# Fitting a minibinder to a DUF6457 protein

An oily surface offers few hydrogen bonds to aim at, so a binder has to recognize it largely by shape. That is the problem posed by this mostly helical, mostly nonpolar site on a DUF6457 domain-containing protein from Micrococcales.

The target: MGGCPRAGPPPGRGCGTGARRHPGRQQEATMTNLERWVDALASDLDLDPEVVDIGALLDLARDAAHGIERPAAPLTTFVAGYVAGLAAHDGSGRTVQDVLDRTAELALAWTPEPELPGTAAQAETQD

The starting binder, 65 residues in three helices: SDKKKEILKALLEAAKGNPEIYETAKKIIDNIDDDDDDDDDITLIIISFLLGTIIGEKIYKKLKS

In silico complex, binder last:
Amino acid sequence: MGGCPRAGPPPGRGCGTGARRHPGRQQEATMTNLERWVDALASDLDLDPEVVDIGALLDLARDAAHGIERPAAPLTTFVAGYVAGLAAHDGSGRTVQDVLDRTAELALAWTPEPELPGTAAQAETQD
Amino acid sequence: SDKKKEILKALLEAAKGNPEIYETAKKIIDNIDDDDDDDDDITLIIISFLLGTIIGEKIYKKLKS
Repeated sequence: MGGCPRAGPPPGRGCGTGARRHPGRQQEATMTNLERWVDALASDLDLDPEVVDIGALLDLARDAAHGIERPAAPLTTFVAGYVAGLAAHDGSGRTVQDVLDRTAELALAWTPEPELPGTAAQAETQD
Repeated sequence: SDKKKEILKALLEAAKGNPEIYETAKKIIDNIDDDDDDDDDITLIIISFLLGTIIGEKIYKKLKS
């Protein structure tokens, strides 16, 4: 049964011993303080840890802050979480990543205010 | 900044109709490090997402009944 690495290929990356190939726990066992905080929260909330992709969340927040405005970052992530929580159970097949991706697209496409010095009149008569 | 904390409070008030979500969100918000401003934005974003996820899950289960 010695099917696993011998001297040929660099063995440090072999089956299950390669802490470098499995991004899960080898992804820097010393997760950032932020990642540890999120893991603690997810555990306390009984949420699937996979619903919290810190990198994707921060990217979405950045997209919202830049595409809409800075206060939109927490609001947009809240709405994305809300939709993701619905989608987890509604049988749609949408993943959290699908929701985050779509939300980021909308944020980046958002036009914060179609204003020109004169075009306020064009948007105009909104009274 | 102050606007972010106000948004967090608003989210917590929205969860008030669901005691489980409210207590959980309050626990999370109480764990925000107010002494360290650098983490406020990131913490707010993560808490907003988690709170939304919990509320969405609860809402869906309620609609199914």

All structures and binding outcomes here are computer predictions, not measurements. Each mutant is compared with the parent, the best design so far. Substitutions are always in the binder, and target residues are labelled as such.

## 1. Asp39 to Ser, Ile47 to Leu, Phe49 to Tyr

This trio is predicted to be affinity-neutral, so the parent stays. Tyr49 keeps phenylalanine's place against target Leu57, Thr77, Ala80 and Gly81, adding a hydrogen bond to the backbone of target Val51. Leu47 only grazes target Trp37, where isoleucine packs, and position 39 has no lasting contact either way.

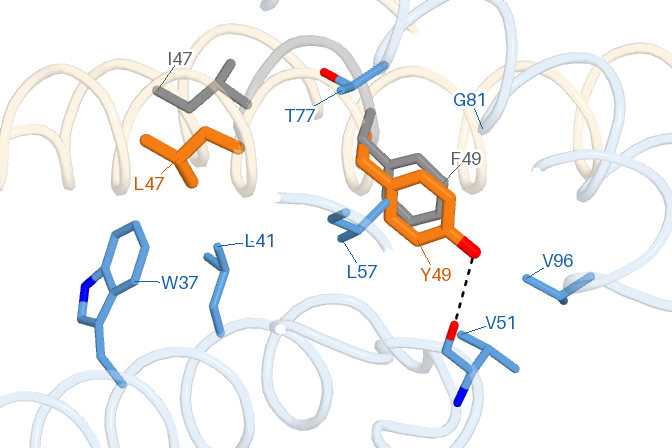
Phe49 to Tyr and Ile47 to Leu near target Trp37, Val51 and Leu57, with old side chains gray, new ones orange and target residues blue. Throughout, dashed lines are the polar contacts of just the one model drawn; some don't hold up in repeat predictions, and the text doesn't count them.

## 2. Ile45 to Ser, Ser48 to Gly

The prediction is an affinity loss, with no reliable bound structure. The parent's Ile45 rests on target Ala61, Ala73 and Thr77, and Ser48 on target Pro74 and Phe78. Both substitutions remove packing surface and may also loosen the third helix.

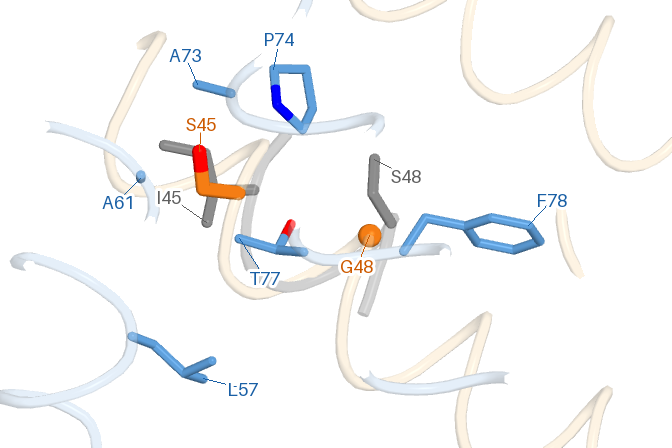
Ile45 to Ser and Ser48 to Gly beside target Ala61, Pro74, Thr77 and Phe78.

## 3. Ile42 to Trp, Phe49 to Val, Tyr60 to Leu

Modelled affinity worsens sharply, and the binder finds no convincing placement. Tryptophan may crowd target Leu34 and Leu58, valine probably underfills the space around Phe49, and leucine cannot reproduce tyrosine's hydrogen bond to the backbone of target His89. Any of these could be responsible.

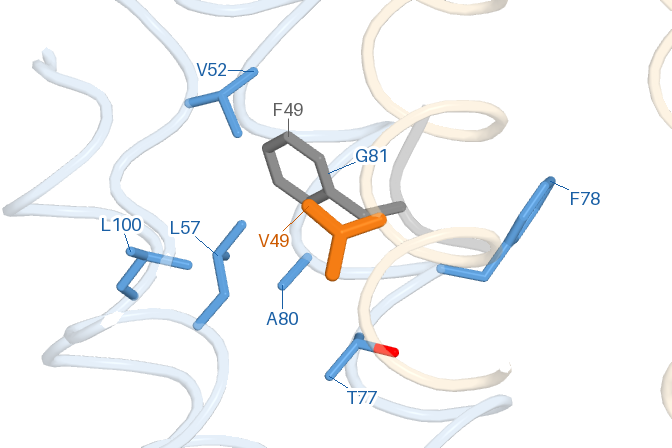
Phe49 to Val among target Leu57, Thr77, Ala80 and Gly81.

## 4. Ile46 to Thr, Gly52 to Ala, Tyr60 to Thr

These substitutions appear to impair predicted binding severely, leaving the complex uncertain. Threonine brings a hydroxyl to the oily patch of target Leu34, Trp37 and Val38, and shortens position 60. Gly52 hydrogen-bonds backbone to backbone with target Tyr82, so even a methyl group may be unwelcome there.

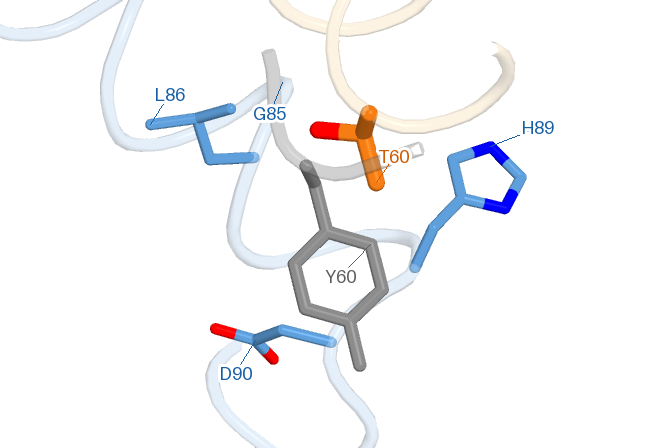
Tyr60 to Thr near target His89 and Asp90.

## 5. Ile28 to Leu, Thr43 to Arg, Thr53 to Tyr

The model classes this set as affinity-enhancing, and it becomes the parent. Thr53 touches only target Gly81. Tyrosine keeps the backbone hydrogen bond there and spreads across target Leu47, Val51, Ala84, Gly85 and Ala88. That broader coverage is the likeliest explanation, though it is not tested alone. Arg43 still lies on target Trp37, while Leu28 keeps target Leu41 but loses Leu45.

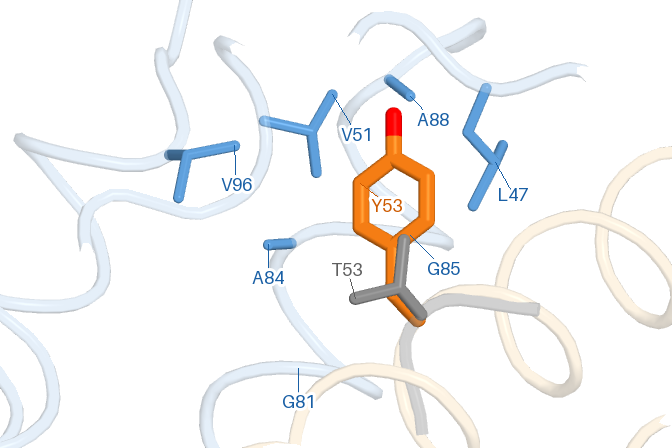
Thr53 to Tyr among target Leu47, Val51, Gly81, Ala84 and Ala88.

## 6. Leu44 to Ile, Leu51 to Lys, Tyr53 to His

This mutant brings a predicted drop in affinity. Histidine's smaller ring no longer reaches target Leu47 or Ala88. Lys51 still meets target Phe78 but carries a charge toward that nonpolar ring, and Ile44 stays on target Pro74. Lost coverage and added polarity are both plausible costs.

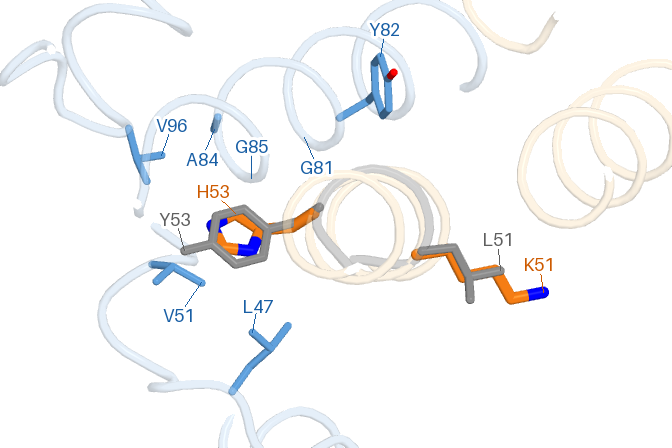
Tyr53 to His and Leu51 to Lys near target Leu47, Val51 and Gly81.

## 7. Leu44 to Asn, Tyr60 to Gln

Computed affinity is about maintained, and the parent stands. Asn44 scarcely reaches target Pro74. Gln60 retains packing against target Leu86, His89 and Asp90 but drops the hydrogen bond to the His89 backbone, which binder Lys64 now supplies. Neither original side chain seems essential.

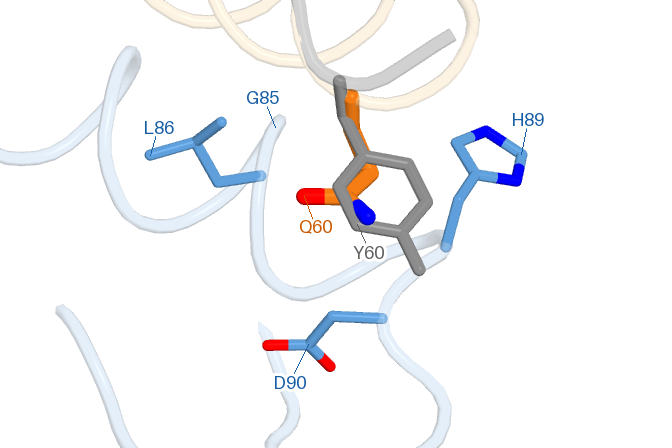
Tyr60 to Gln beside target Leu86, His89 and Asp90.

## 8. Leu28 to Met, Ile45 to Val, Ile46 to Val

These changes appear to have little effect on predicted binding and are not kept. Met28 trades target Leu41 for Leu45. Val45 holds target Ala61 and Thr77 and adds Leu57 and Ala73, while Val46 keeps target Trp37 but loses Val38 and Ile54. Gains and losses may cancel.

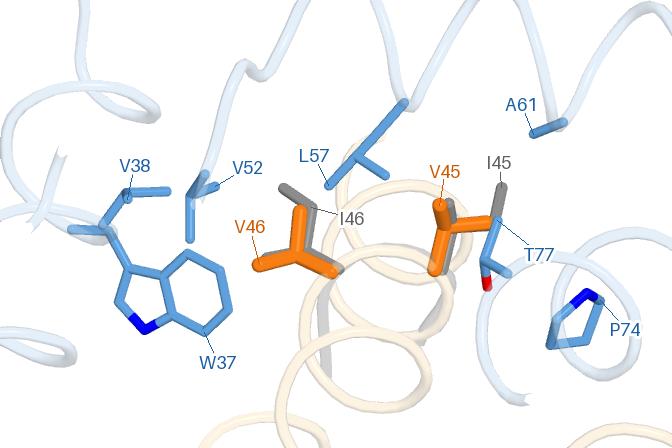
Ile45 to Val and Ile46 to Val near target Trp37, Val38, Ala61 and Thr77.

## 9. Ser48 to Tyr, Phe49 to Arg, Glu57 to Asn

The forecast is strongly affinity-reducing, with no dependable binding arrangement. Arginine would bury a charge in the pocket lined by target Leu57, Ala80 and Val96. Tyrosine may be too large against target Pro74 and Phe78, and asparagine may fall short of glutamate's hydrogen bond to target His89.

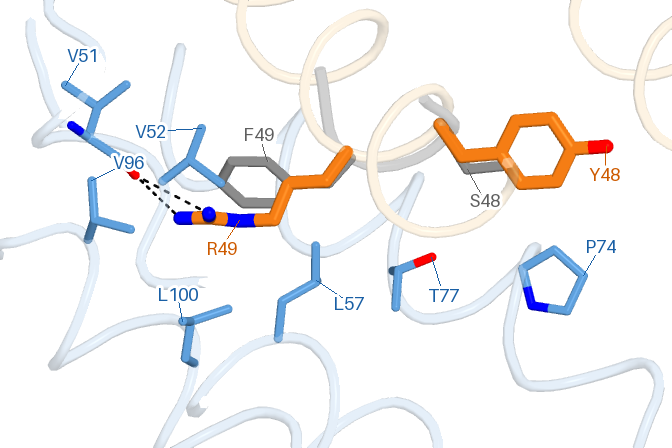
Phe49 to Arg and Ser48 to Tyr near target Leu57, Pro74 and Val96.

## 10. Lys3 to Met, Asp33 to Gly, Ile59 to Asp

A large affinity gain is predicted, making this the new parent. Met3 settles on target Pro71, where lysine has no persistent contact. Asp59 gives up isoleucine's contact with target Leu86 but stays against Tyr82 and hydrogen-bonds to it. Gly33 sits in a loop without steady target contact. Both new interactions could help, but their shares cannot be separated.

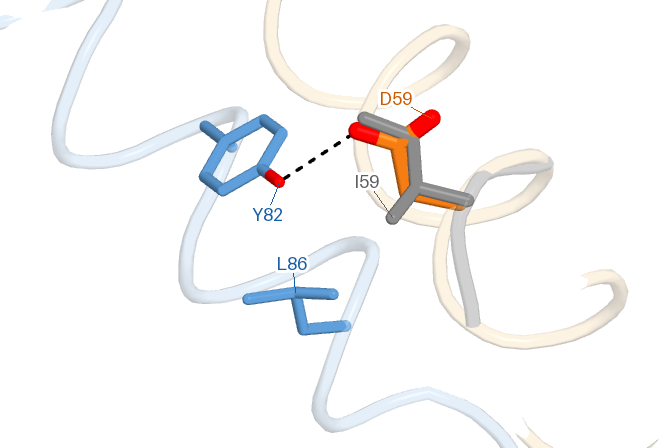
Ile59 to Asp beside target Tyr82 and Leu86.

## 11. Ala14 to Gly, Gly52 to Phe, Gly56 to Trp

Expected affinity falls steeply, and no trustworthy complex emerges. The parent's Gly52 and Gly56 face the helix carrying target Tyr82, with Gly56 also skimming target Gly85 and Leu86. Large rings would probably wedge the helices apart. Gly14 also removes the methyl that meets target Phe78.

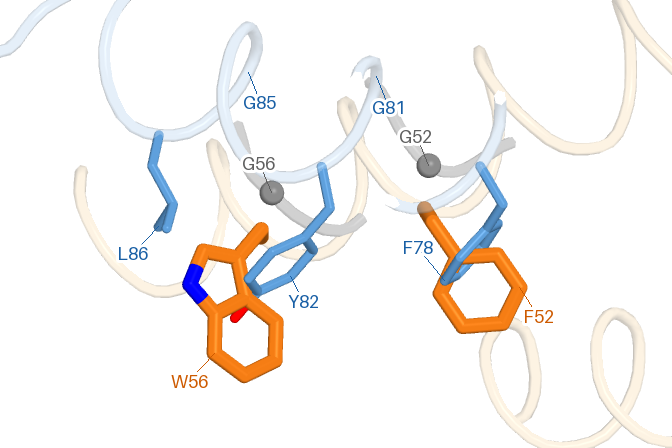
Gly56 to Trp and Gly52 to Phe, overlaid on the parent's pose near target Phe78, Tyr82 and Gly85.

## 12. Ile7 to Ser, Ile46 to Asp, Gly56 to Asp

This combination appears to weaken modelled binding greatly, and its placement is unresolved. Serine shrinks the side chain covering target Pro74 and Leu75. Asp46 would press a carboxylate against target Trp37, Val38 and Ile54, and Asp56 adds another where space looks tight. Stripping water from those charges is probably costly.

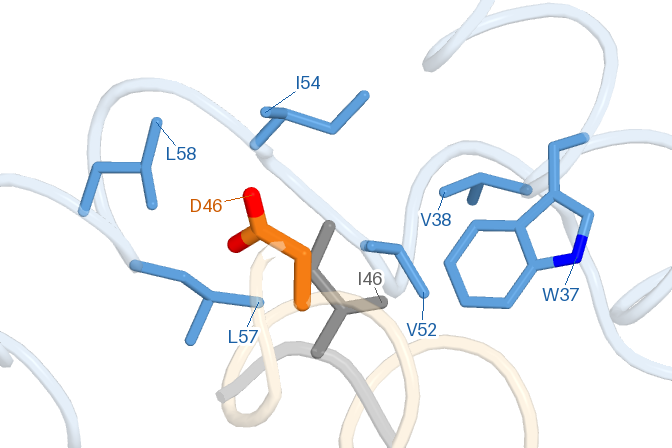
Ile46 to Asp, overlaid on the parent's pose among target Trp37, Val38 and Ile54.

## 13. Phe49 to Leu, Ile54 to Met, Tyr60 to His

The prediction marks this mutant as affinity-reducing. Leu49 picks up target Val52 but loses Val51, Ala80 and Val96. Met54 preserves contact with target Leu45 and Leu47, while His60 keeps tyrosine's neighbors and hydrogen-bonds to the target His89 backbone. An underfilled pocket at 49 is the leading suspect.

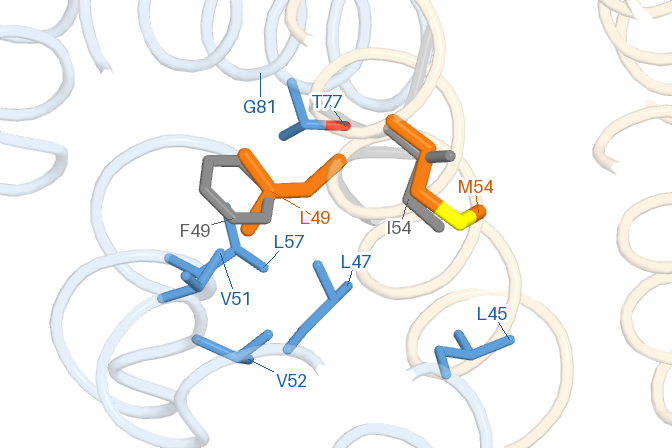
Phe49 to Leu and Ile54 to Met near target Leu45, Leu47, Val51 and Leu57.

## 14. Leu11 to Ile, Arg43 to Gln, Ile46 to Val

The computed result is an affinity loss. Ile11 still touches target Phe78, and Gln43 target Trp37. Val46 again loses target Val38 and Ile54, but it is tolerated in mutant 8, so the contacts alone do not explain the decline.

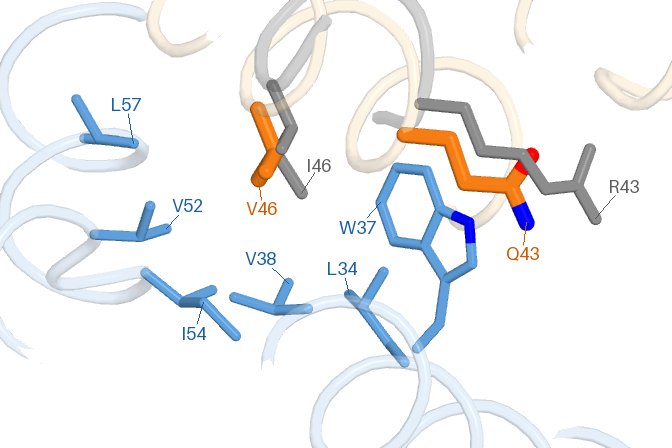
Ile46 to Val and Arg43 to Gln near target Trp37, Val38 and Ile54.

## 15. Ile47 to Trp, Gly52 to Leu

Predicted affinity worsens greatly. Trp47 remains on target Trp37, and Leu52 packs against target Phe78, Gly81 and Tyr82, but the backbone hydrogen bond to Tyr82 disappears. Binder Ile45 and Phe49 also lose interactions with target Thr77, and Ser48 leaves target Pro74. Leucine seems to prop the helices apart, consistent with the other Gly52 mutants.

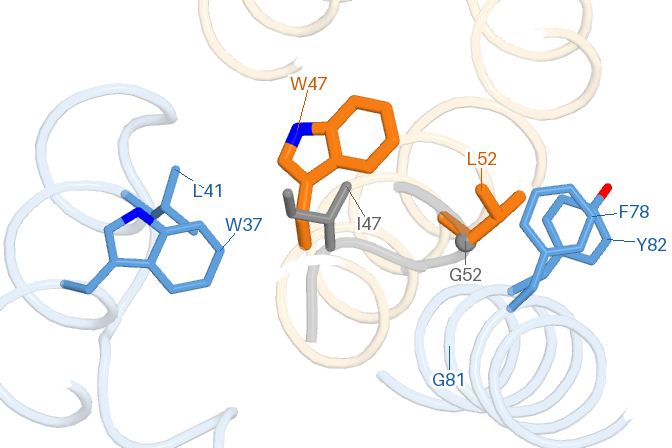
Gly52 to Leu and Ile47 to Trp near target Trp37, Phe78 and Tyr82.

## 16. Asp41 to Met, Leu50 to Ile

This pair appears to improve predicted binding and is kept. Met41 reaches target Pro74, which aspartate does not steadily touch. Ile50 keeps target Val52 and exchanges Leu41 for Leu47, while binder Ile45 gains target Ala73. Extra nonpolar coverage may explain the gain, though neither substitution is isolated.

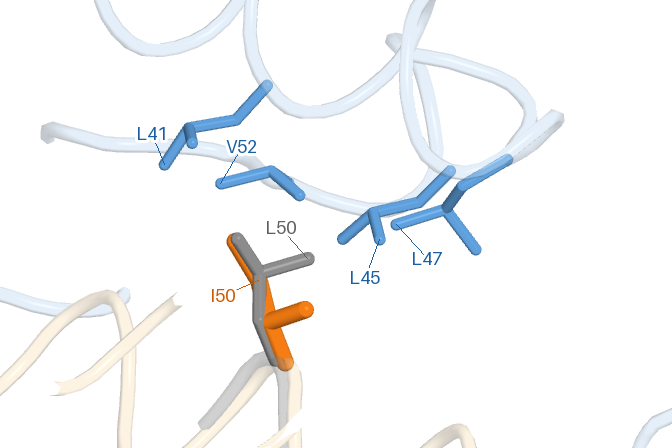
Leu50 to Ile among target Leu41, Leu47 and Val52.

## What this target wants

The best design combines mutants 5, 10 and 16. It is predicted to bind far better than the start, with a confidently modelled interface.

Its sequence: SDMKKEILKALLEAAKGNPEIYETAKKLIDNIGDDDDDDDMIRLIIISFILGYIIGEKDYKKLKS

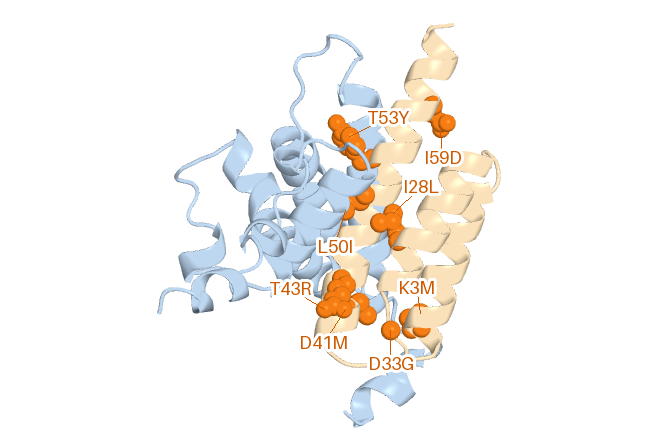
The final complex, with the target pale blue, the binder pale orange and side chains that differ from the start as orange spheres.

The predictions favor a close-fitting third helix, although every position is tested alongside others. They favor an aromatic ring at binder position 49, near target Leu57 and Val96, and tyrosine at 53, over target Gly81 and Ala84. Branched nonpolar residues suit 42, 45, 46 and 50. Glycine at 52 and 56 seems to allow close approach, with a small serine at 48.

Around that core, the favored design has methionines at 3 and 41 covering target Pro71 and Pro74. Its polar partners are Lys27 for target Asp44, Glu57 for target His89 and Asp59 for target Tyr82.

The predictions argue against adding side chains at 52 or 56, putting charges at 46 or 49, and shrinking the rings at 49 or 53.